# Shaping a Minibinder for a DinB Family Protein

The starting design is a helical minibinder of 80 residues with no reliably predicted position on its target, a DinB family protein from Phycisphaerae. All structures and effects described here are computed, and real binding may differ.

Target: MPTSTLAPTASLLHQLRMSRGGTKLLLAGIPTDQFCTQPMPDGHHAMWIVGHLASTDDYFGKEFAGAASALPKSWHELFGMGSKPSSDASRYPAPAEVLQALDDRRAPLEKWIEGLSPEQLAKSNGKDWAPYAPTVGDLPFFIAWHEGYHAGQLAAVRRSLGLPSAFG

Starting binder: GLKSAARNALSLLMMAFGDQFTEKEMMKLYKAFVHPEKDLKKLKKEVKKLKKKVKPEEEWDKEVNSLLDEVLKLIEKEIS

The two are predicted to dock like this:
């Protein structure tokens, strides 16, 4: 009798990789010297979006995966939900730094998800998470959804810079 | 199934059209698409509203519309 060698989380990882792939396509061609150019007054720019996605993955890694936080605390104020973006590039890390963090903070999260059993996936995340991701298995969809929303903001950044659509 | 299709459609929709929705609209869509089996009429209503709001201008826009049509088809199958 054949046994499955596929991880029970393969489709969950696919969702994360699809959304991250979209983010990477949208980032392609945005000049790094334009990362702090806001698409509209008070609008989130590419620097904010990349830093925010990295910071969010760092948060999920710490909160759920048992990973150590690896980002400076100052990134909470620069990139956290509710922070106000500034067009002053000198207030931000170098673009290469946030782009590297985007990859680095996703890796332990994906590794953790890949290793989850069906029993672990069914575990409750408690009352605070019930409206968004009531079980551990709901987290990858929430994470991919959140990234997709910010990818839409990144598409607005591209349009404000006169760049063509990244999806054709 | 329906749950997978609805979640895939939402993910692609956000990637292609996220900038055309307010945060309030996004949260409403999220709640409707996450557990579609709990309220099929709500999901159907939201999908129809999306098809009116989203204008297919590019190849990927057409893909999103196709996924939304698939979700509608699966809703009808589930109701029957």
């Amino acid at each position: 009798m054949p046994t499955s060698t596929l991880a029970p989380t393969a489709s969950l990882l696919h969702q994360l990789r699809m959304s991250r792939g979209g983010t990477k396509l949208l980032l392609a061609g945005i000049p790094t010297d334009q990362f702090c150019t806001q698409p509209m007054p008070d609008g989130h720019h590419a620097m904010w979006i990349v830093g925010h996605l990295a910071s969010t993955d760092d948060y999920f890694g710490k909160e759920f995966a048992g990973a150590a936080s690896a980002l400076p605390k100052s990134w909470h104020e620069l990139f956290g939900m509710g922070s106000k973006p500034s067009s002053d590039a000198s207030r931000y890390p170098a673009p290469a730094e946030v782009l590297q963090a985007l990859d680095d903070r996703r890796a332990p999260l994906e590794k953790w998800i890949e290793g989850l059993s069906p029993e672990q996936l069914a575990k409750s995340n408690g009352k605070d998470w019930a409206p968004y991701a009531p079980t551990v298995g709901d987290l990858p969809f929430f994470i991919a959804w959140h990234e997709g929303y910010h990818a839409g903001q990144l598409a607005a950044v591209r349009r404000s810079l006169g760049l063509p659509s990244a999806f054709g | 199934g329906l749950k997978s299709a609805a979640r895939n459609a939402l993910s692609l929709l956000m990637m292609a059209f996220g900038d055309q929705f307010t945060e309030k609209e996004m949260m409403k869509l999220y709640k409707a698409f996450v557990h579609p089996e709990k309220d099929l009429k709500k999901l159907k209503k939201e999908v129809k509203k999306l098809k009116k709001k989203v204008k297919p201008e590019e190849e990927w826009d057409k893909e999103v519309n196709s996924l939304l049509d698939e979700v509608l088809k699966l809703i009808e199958k589930e109701i029957s």

Each variant changes the reference, the best binder so far, and is compared with it.

## 1. S4->D and N8->Y

Both residues lie in helix 1, with no defined contacts. The pair is expected to enhance affinity and becomes the reference. The binder now has a defined placement, yet neither new side chain touches the target steadily, so contacts do not explain the gain.

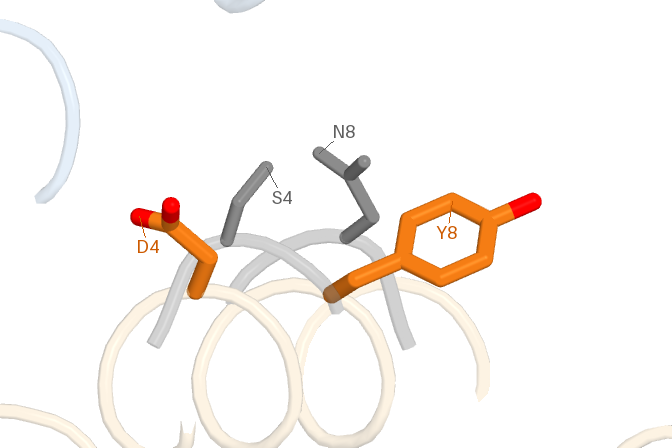
S4->D and N8->Y, with old side chains gray and new ones orange; target residues, blue in close-ups, are too distant to appear. Each close-up shows one of several predicted models, with close polar atoms joined by dashes; a bond that most other predictions lack is treated as absent in the text.

## 2. R7->L, M15->P, M27->A and Y30->F

In helix 1, R7 pairs with target D138 and rests on F141, while M15 meets target F167. In helix 2, M27 and Y30 lie against the target's aromatic patch around Y132 and W145. Predicted affinity is lower, and the placement becomes uncertain. A helix-breaking proline, a lost salt bridge or reduced packing could each contribute.

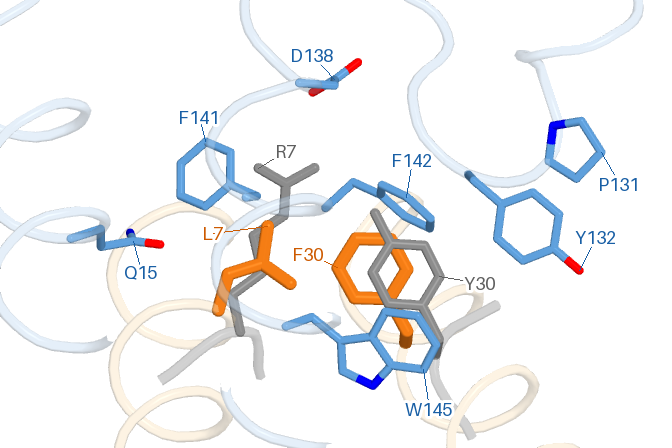
Y30->F and R7->L beside target Y132, D138, F141 and W145.

## 3. K38->R

K38, in helix 2, has no lasting target contact. The change is predicted to be neutral. Arginine keeps the charge and only grazes target P134, probably too little to matter.

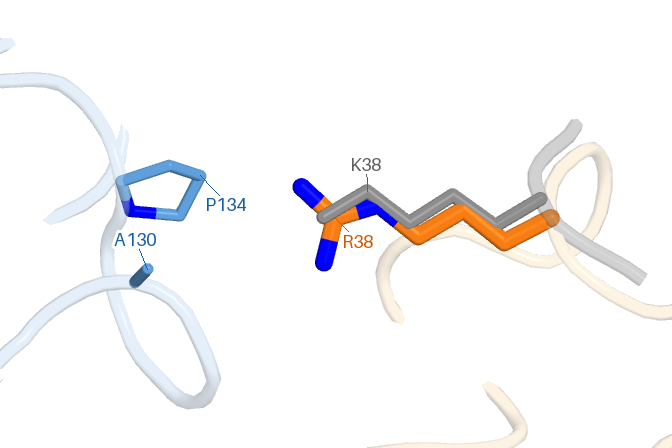
K38->R near target A130 and P134.

## 4. E23->Y

E23, in helix 2, brushes target M81 and Y149. Predicted affinity is essentially unchanged. The new ring packs against Y149, but added bulk here apparently offers little.

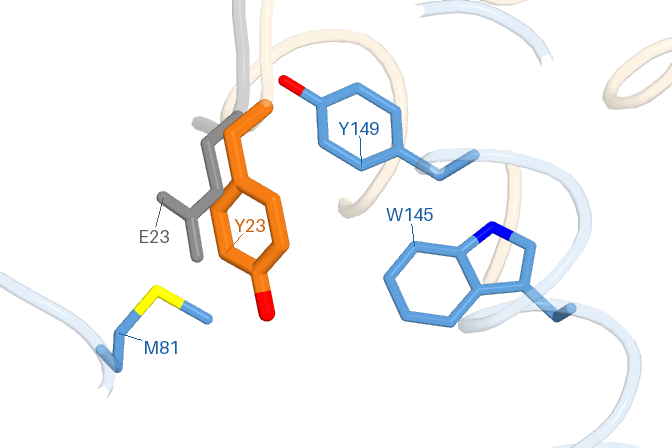
E23->Y near target M81, W145 and Y149.

## 5. Y30->W

Y30 hydrogen-bonds to the backbone of target Y132 and nestles among Y132, F141, F142 and W145. The variant is a better predicted binder and is kept. Tryptophan preserves these interactions, and its larger ring probably fills the aromatic pocket more fully. Binder Y8 also reaches target Q15 and M18.

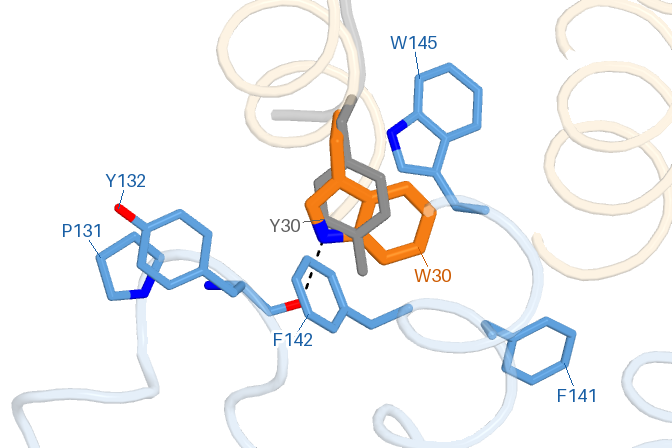
Y30->W among target Y132, F141, F142 and W145.

## 6. E23->D and P36->M

E23 now packs against target M81 and Y149, with a backbone hydrogen bond to the latter. P36, in helix 2, makes no steady contact. Together the changes are predicted to boost binding greatly, and both carry forward.

D23 adds a hydrogen bond to Y149, while M36 stays off the interface. Binder H35 gains a bond to target A130, and binder K3 and R7 lose their salt bridges to target D138. The shorter acid may fit better, or removing proline may steady the helix; the effects cannot be separated.

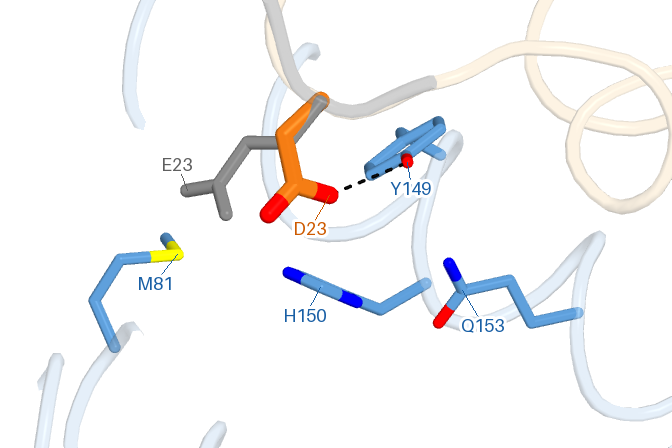
E23->D near target Y149, H150 and Q153.

## 7. H35->N

H35, in helix 2, hydrogen-bonds to the backbone of target A130 and P131. The change is expected to leave affinity about the same. Asparagine loses these bonds, while binder V34 settles against target P131 and Y132, perhaps compensating.

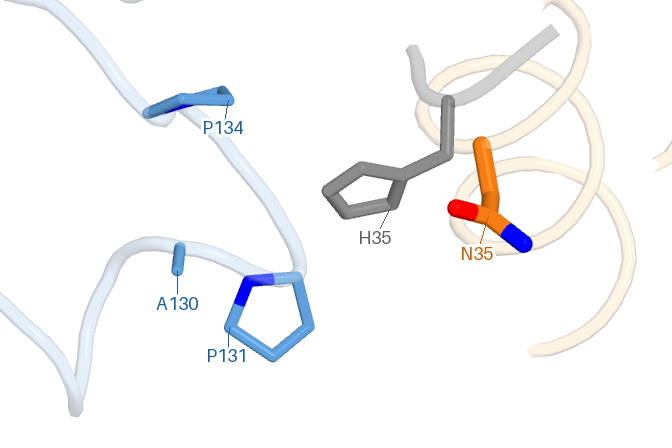
H35->N beside target A130, P131 and P134.

## 8. R7->G and H35->N

R7 rests on target F141, and H35 holds the target loop at A130 and P131. The combination is predicted to be neutral. N35 again lets go and G7 barely reaches the target, but binder K3 packs on F141 and pairs with target D138, plausibly standing in for arginine.

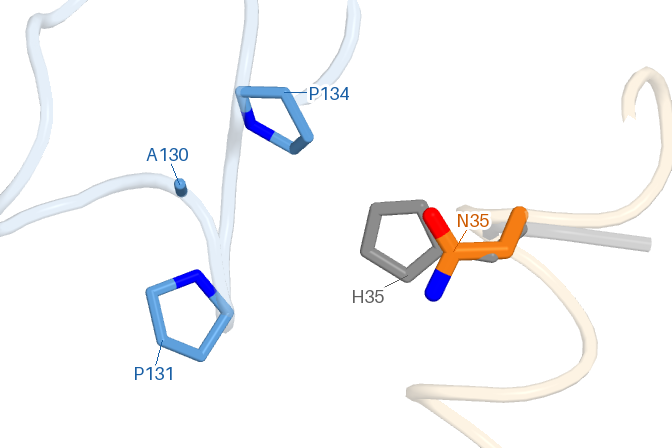
H35->N near target A130 and P131.

## 9. R7->T and V34->Q

R7 covers target F141, while V34, in helix 2, packs against target P134 and D138. This is a far poorer predicted binder, with no dependable placement. Glutamine may be too long and polar for the valine's site, though threonine, which forms helices poorly, could also be responsible.

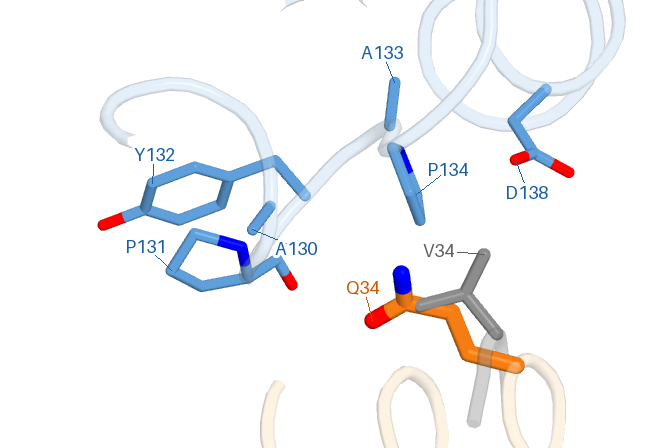
V34->Q beside target Y132, P134 and D138.

## 10. L10->I, G18->V, L29->W and E58->Y

L10 in helix 1 and L29 in helix 2 both touch target W145. G18, in helix 1, skims target Y149, G152 and Q153, and loop residue E58 hydrogen-bonds to target S165. The changes are expected to reduce affinity sharply, and the model cannot place the binder confidently. Crowding from valine or tryptophan is plausible, but no single cause is established.

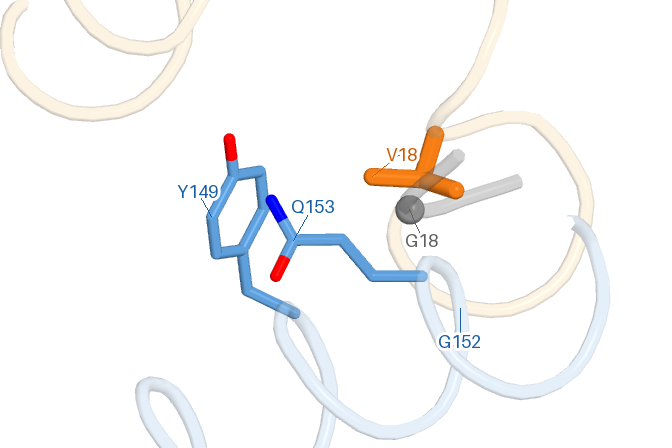
G18->V facing target Y149, G152 and Q153.

## 11. R7->Q and L10->Q

These helix 1 residues lie on target F141 and W145, respectively. Predicted affinity is much lower, and the binding arrangement is unresolved. Since the arginine has proved replaceable, suspicion falls on putting a polar amide where leucine meets an aromatic ring, although neither change is tested alone.

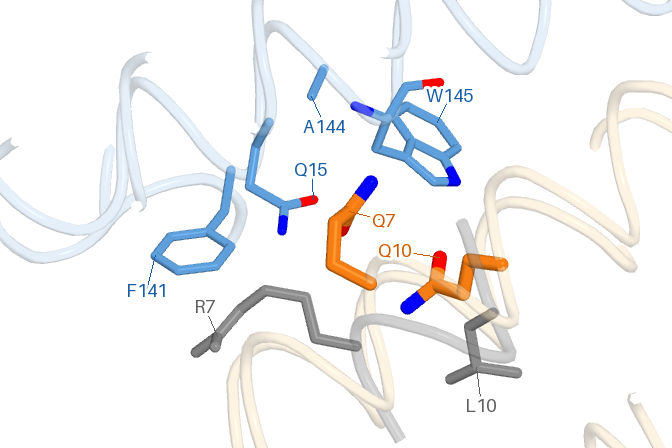
R7->Q and L10->Q near target Q15, F141 and W145.

## 12. E57->M

E57, in a binder loop, only just touches target R159. The change is predicted to be strongly deleterious, leaving no reliable placement. So faint a contact hardly explains this; the acid may supply longer-range attraction to arginine or support the loop's shape.

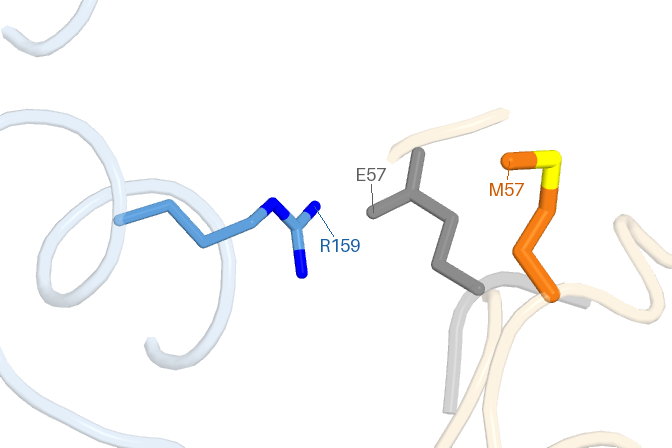
E57->M near target R159.

## 13. L10->F, S11->I, D23->S and E58->Q

Binder L10 packs on target W145, and binder S11 lightly touches target Q15 and W145. D23 and E58 hydrogen-bond to target Y149 and S165, respectively. The set is predicted to diminish binding greatly.

F10 and Q58 keep their partners, and I11 spreads onto target M18, S19, F141 and A144. S23 retains only the backbone bond, and binder M15 leaves target F167. Extra bulk may displace helix 1, though the loss of acidic groups could also matter.

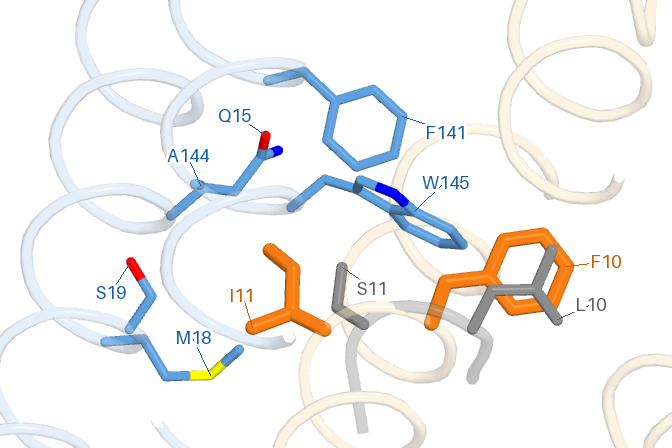
S11->I and L10->F beside target Q15, M18, F141 and W145.

## 14. M26->F and K31->N

In helix 2, M26 lies against target W145 and Y149, and K31 against target P131 and Y132. The variant is a poorer predicted binder. F26 extends to target F142 and H146, while N31 trades packing for a hydrogen bond to the P131 backbone, a bond binder H35 loses. The original long, flexible side chains may follow this surface better.

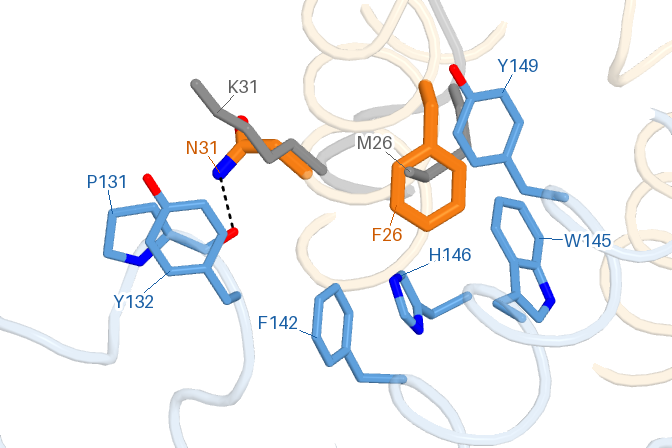
M26->F and K31->N near target P131, Y132, W145 and Y149.

## 15. R7->G, E58->T, W60->F and I79->L

R7 touches target F141 and E58 bonds to target S165. In helix 4, W60 packs on target F167, while I79 has no steady contact. The set is predicted to be beneficial and becomes the reference.

F60 keeps F167, T58 only brushes the target, and binder K3 again takes up D138 and F141 as G7 makes room. Binder D4 gains a backbone hydrogen bond to target Q15. Helix 1 may sit better, but no change can be credited individually.

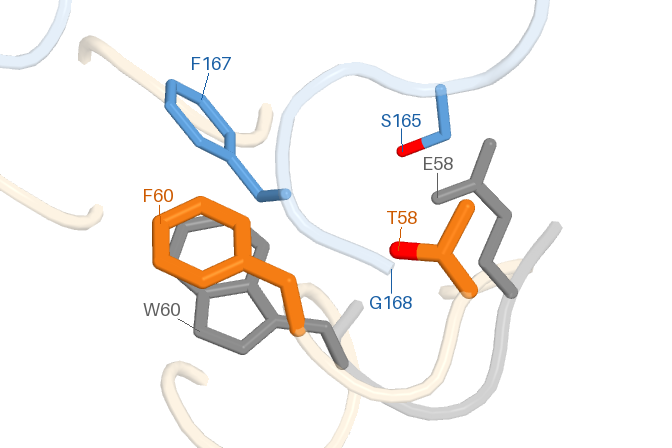
E58->T and W60->F near target S165, F167 and G168.

## 16. W30->H

W30 occupies the target's aromatic pocket and bonds to the Y132 backbone. Histidine is expected to reduce affinity substantially. It keeps the hydrogen bond but loses target F141. The predicted preference for tryptophan over both tyrosine and histidine suggests that a broad hydrophobic ring matters beyond the bond.

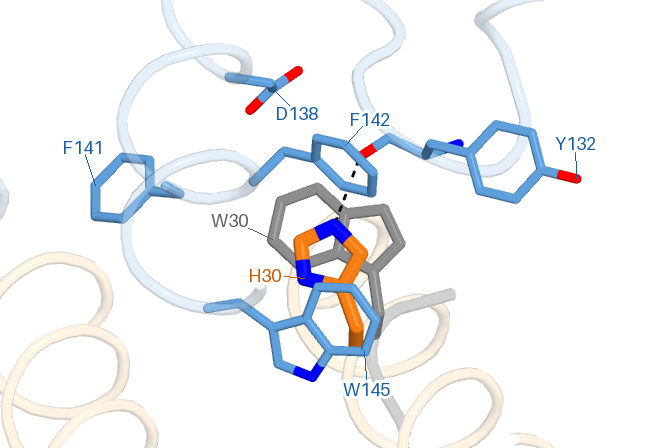
W30->H among target Y132, F141, F142 and W145.

## 17. V47->I

V47, in helix 3, makes no persistent target contact. Predicted affinity is higher, and the change is kept. Isoleucine also stays off the interface, so the effect is presumably indirect, perhaps through packing within the binder. Binder M15 gains target G148, while D23 loses a hydrogen bond to target Y149.

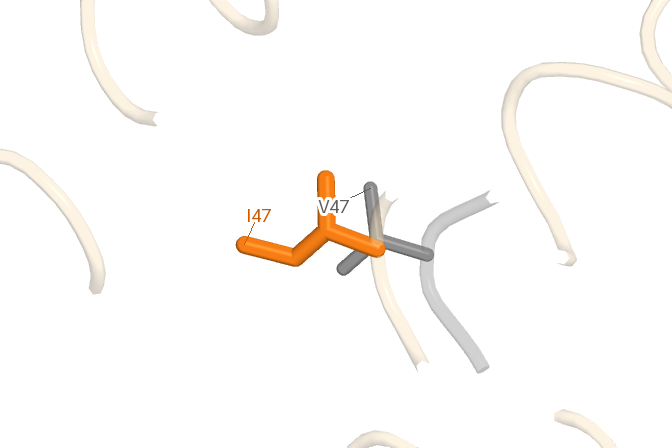
V47->I, with no target residue near enough to draw.

## What the target favors

Variant 17 is the best design overall, a far better predicted binder than the start, with a confidently modelled interface.

Final binder: GLKDAAGYALSLLMMAFGDQFTDKEMMKLWKAFVHMEKDLKKLKKEIKKLKKKVKPETEFDKEVNSLLDEVLKLIEKELS

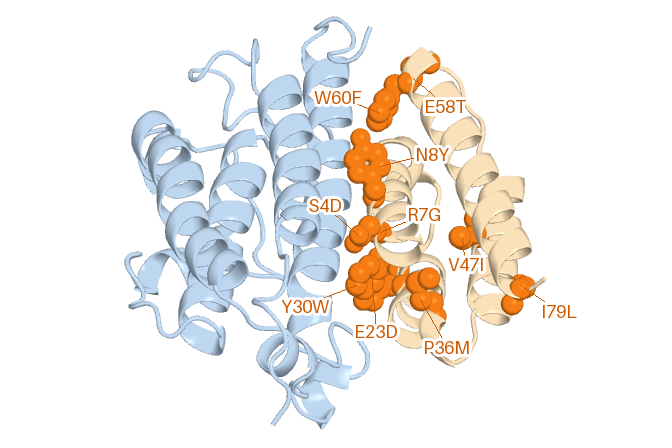
The final complex, with the target pale blue, the binder pale orange and side chains that differ from the start as orange spheres.

The predictions favor hydrophobic coverage of target Y132, F141, F142, W145 and Y149. Binder W30 is central, offering a large ring and a hydrogen bond, flanked by flexible M14, M26 and M27 and nonpolar F33 and V34. Binder Y8 and L12 cover target M18, while M15 and F60 meet target F167.

Complementary charges frame this core: binder K3 pairs with target D138, and binder D19 with target R159. On the binder, the predictions also favor glutamate at 57, isoleucine at 47, and aspartate at 23 together with methionine at 36. Positions 35 and 38 tolerate the substitutions tried.

The clearest changes to avoid are histidine at binder position 30 and methionine at 57. Evidence from combined changes also cautions against proline in helix 1, bulk at 11, 18, 26 or 29, and glutamine at 10 or 34.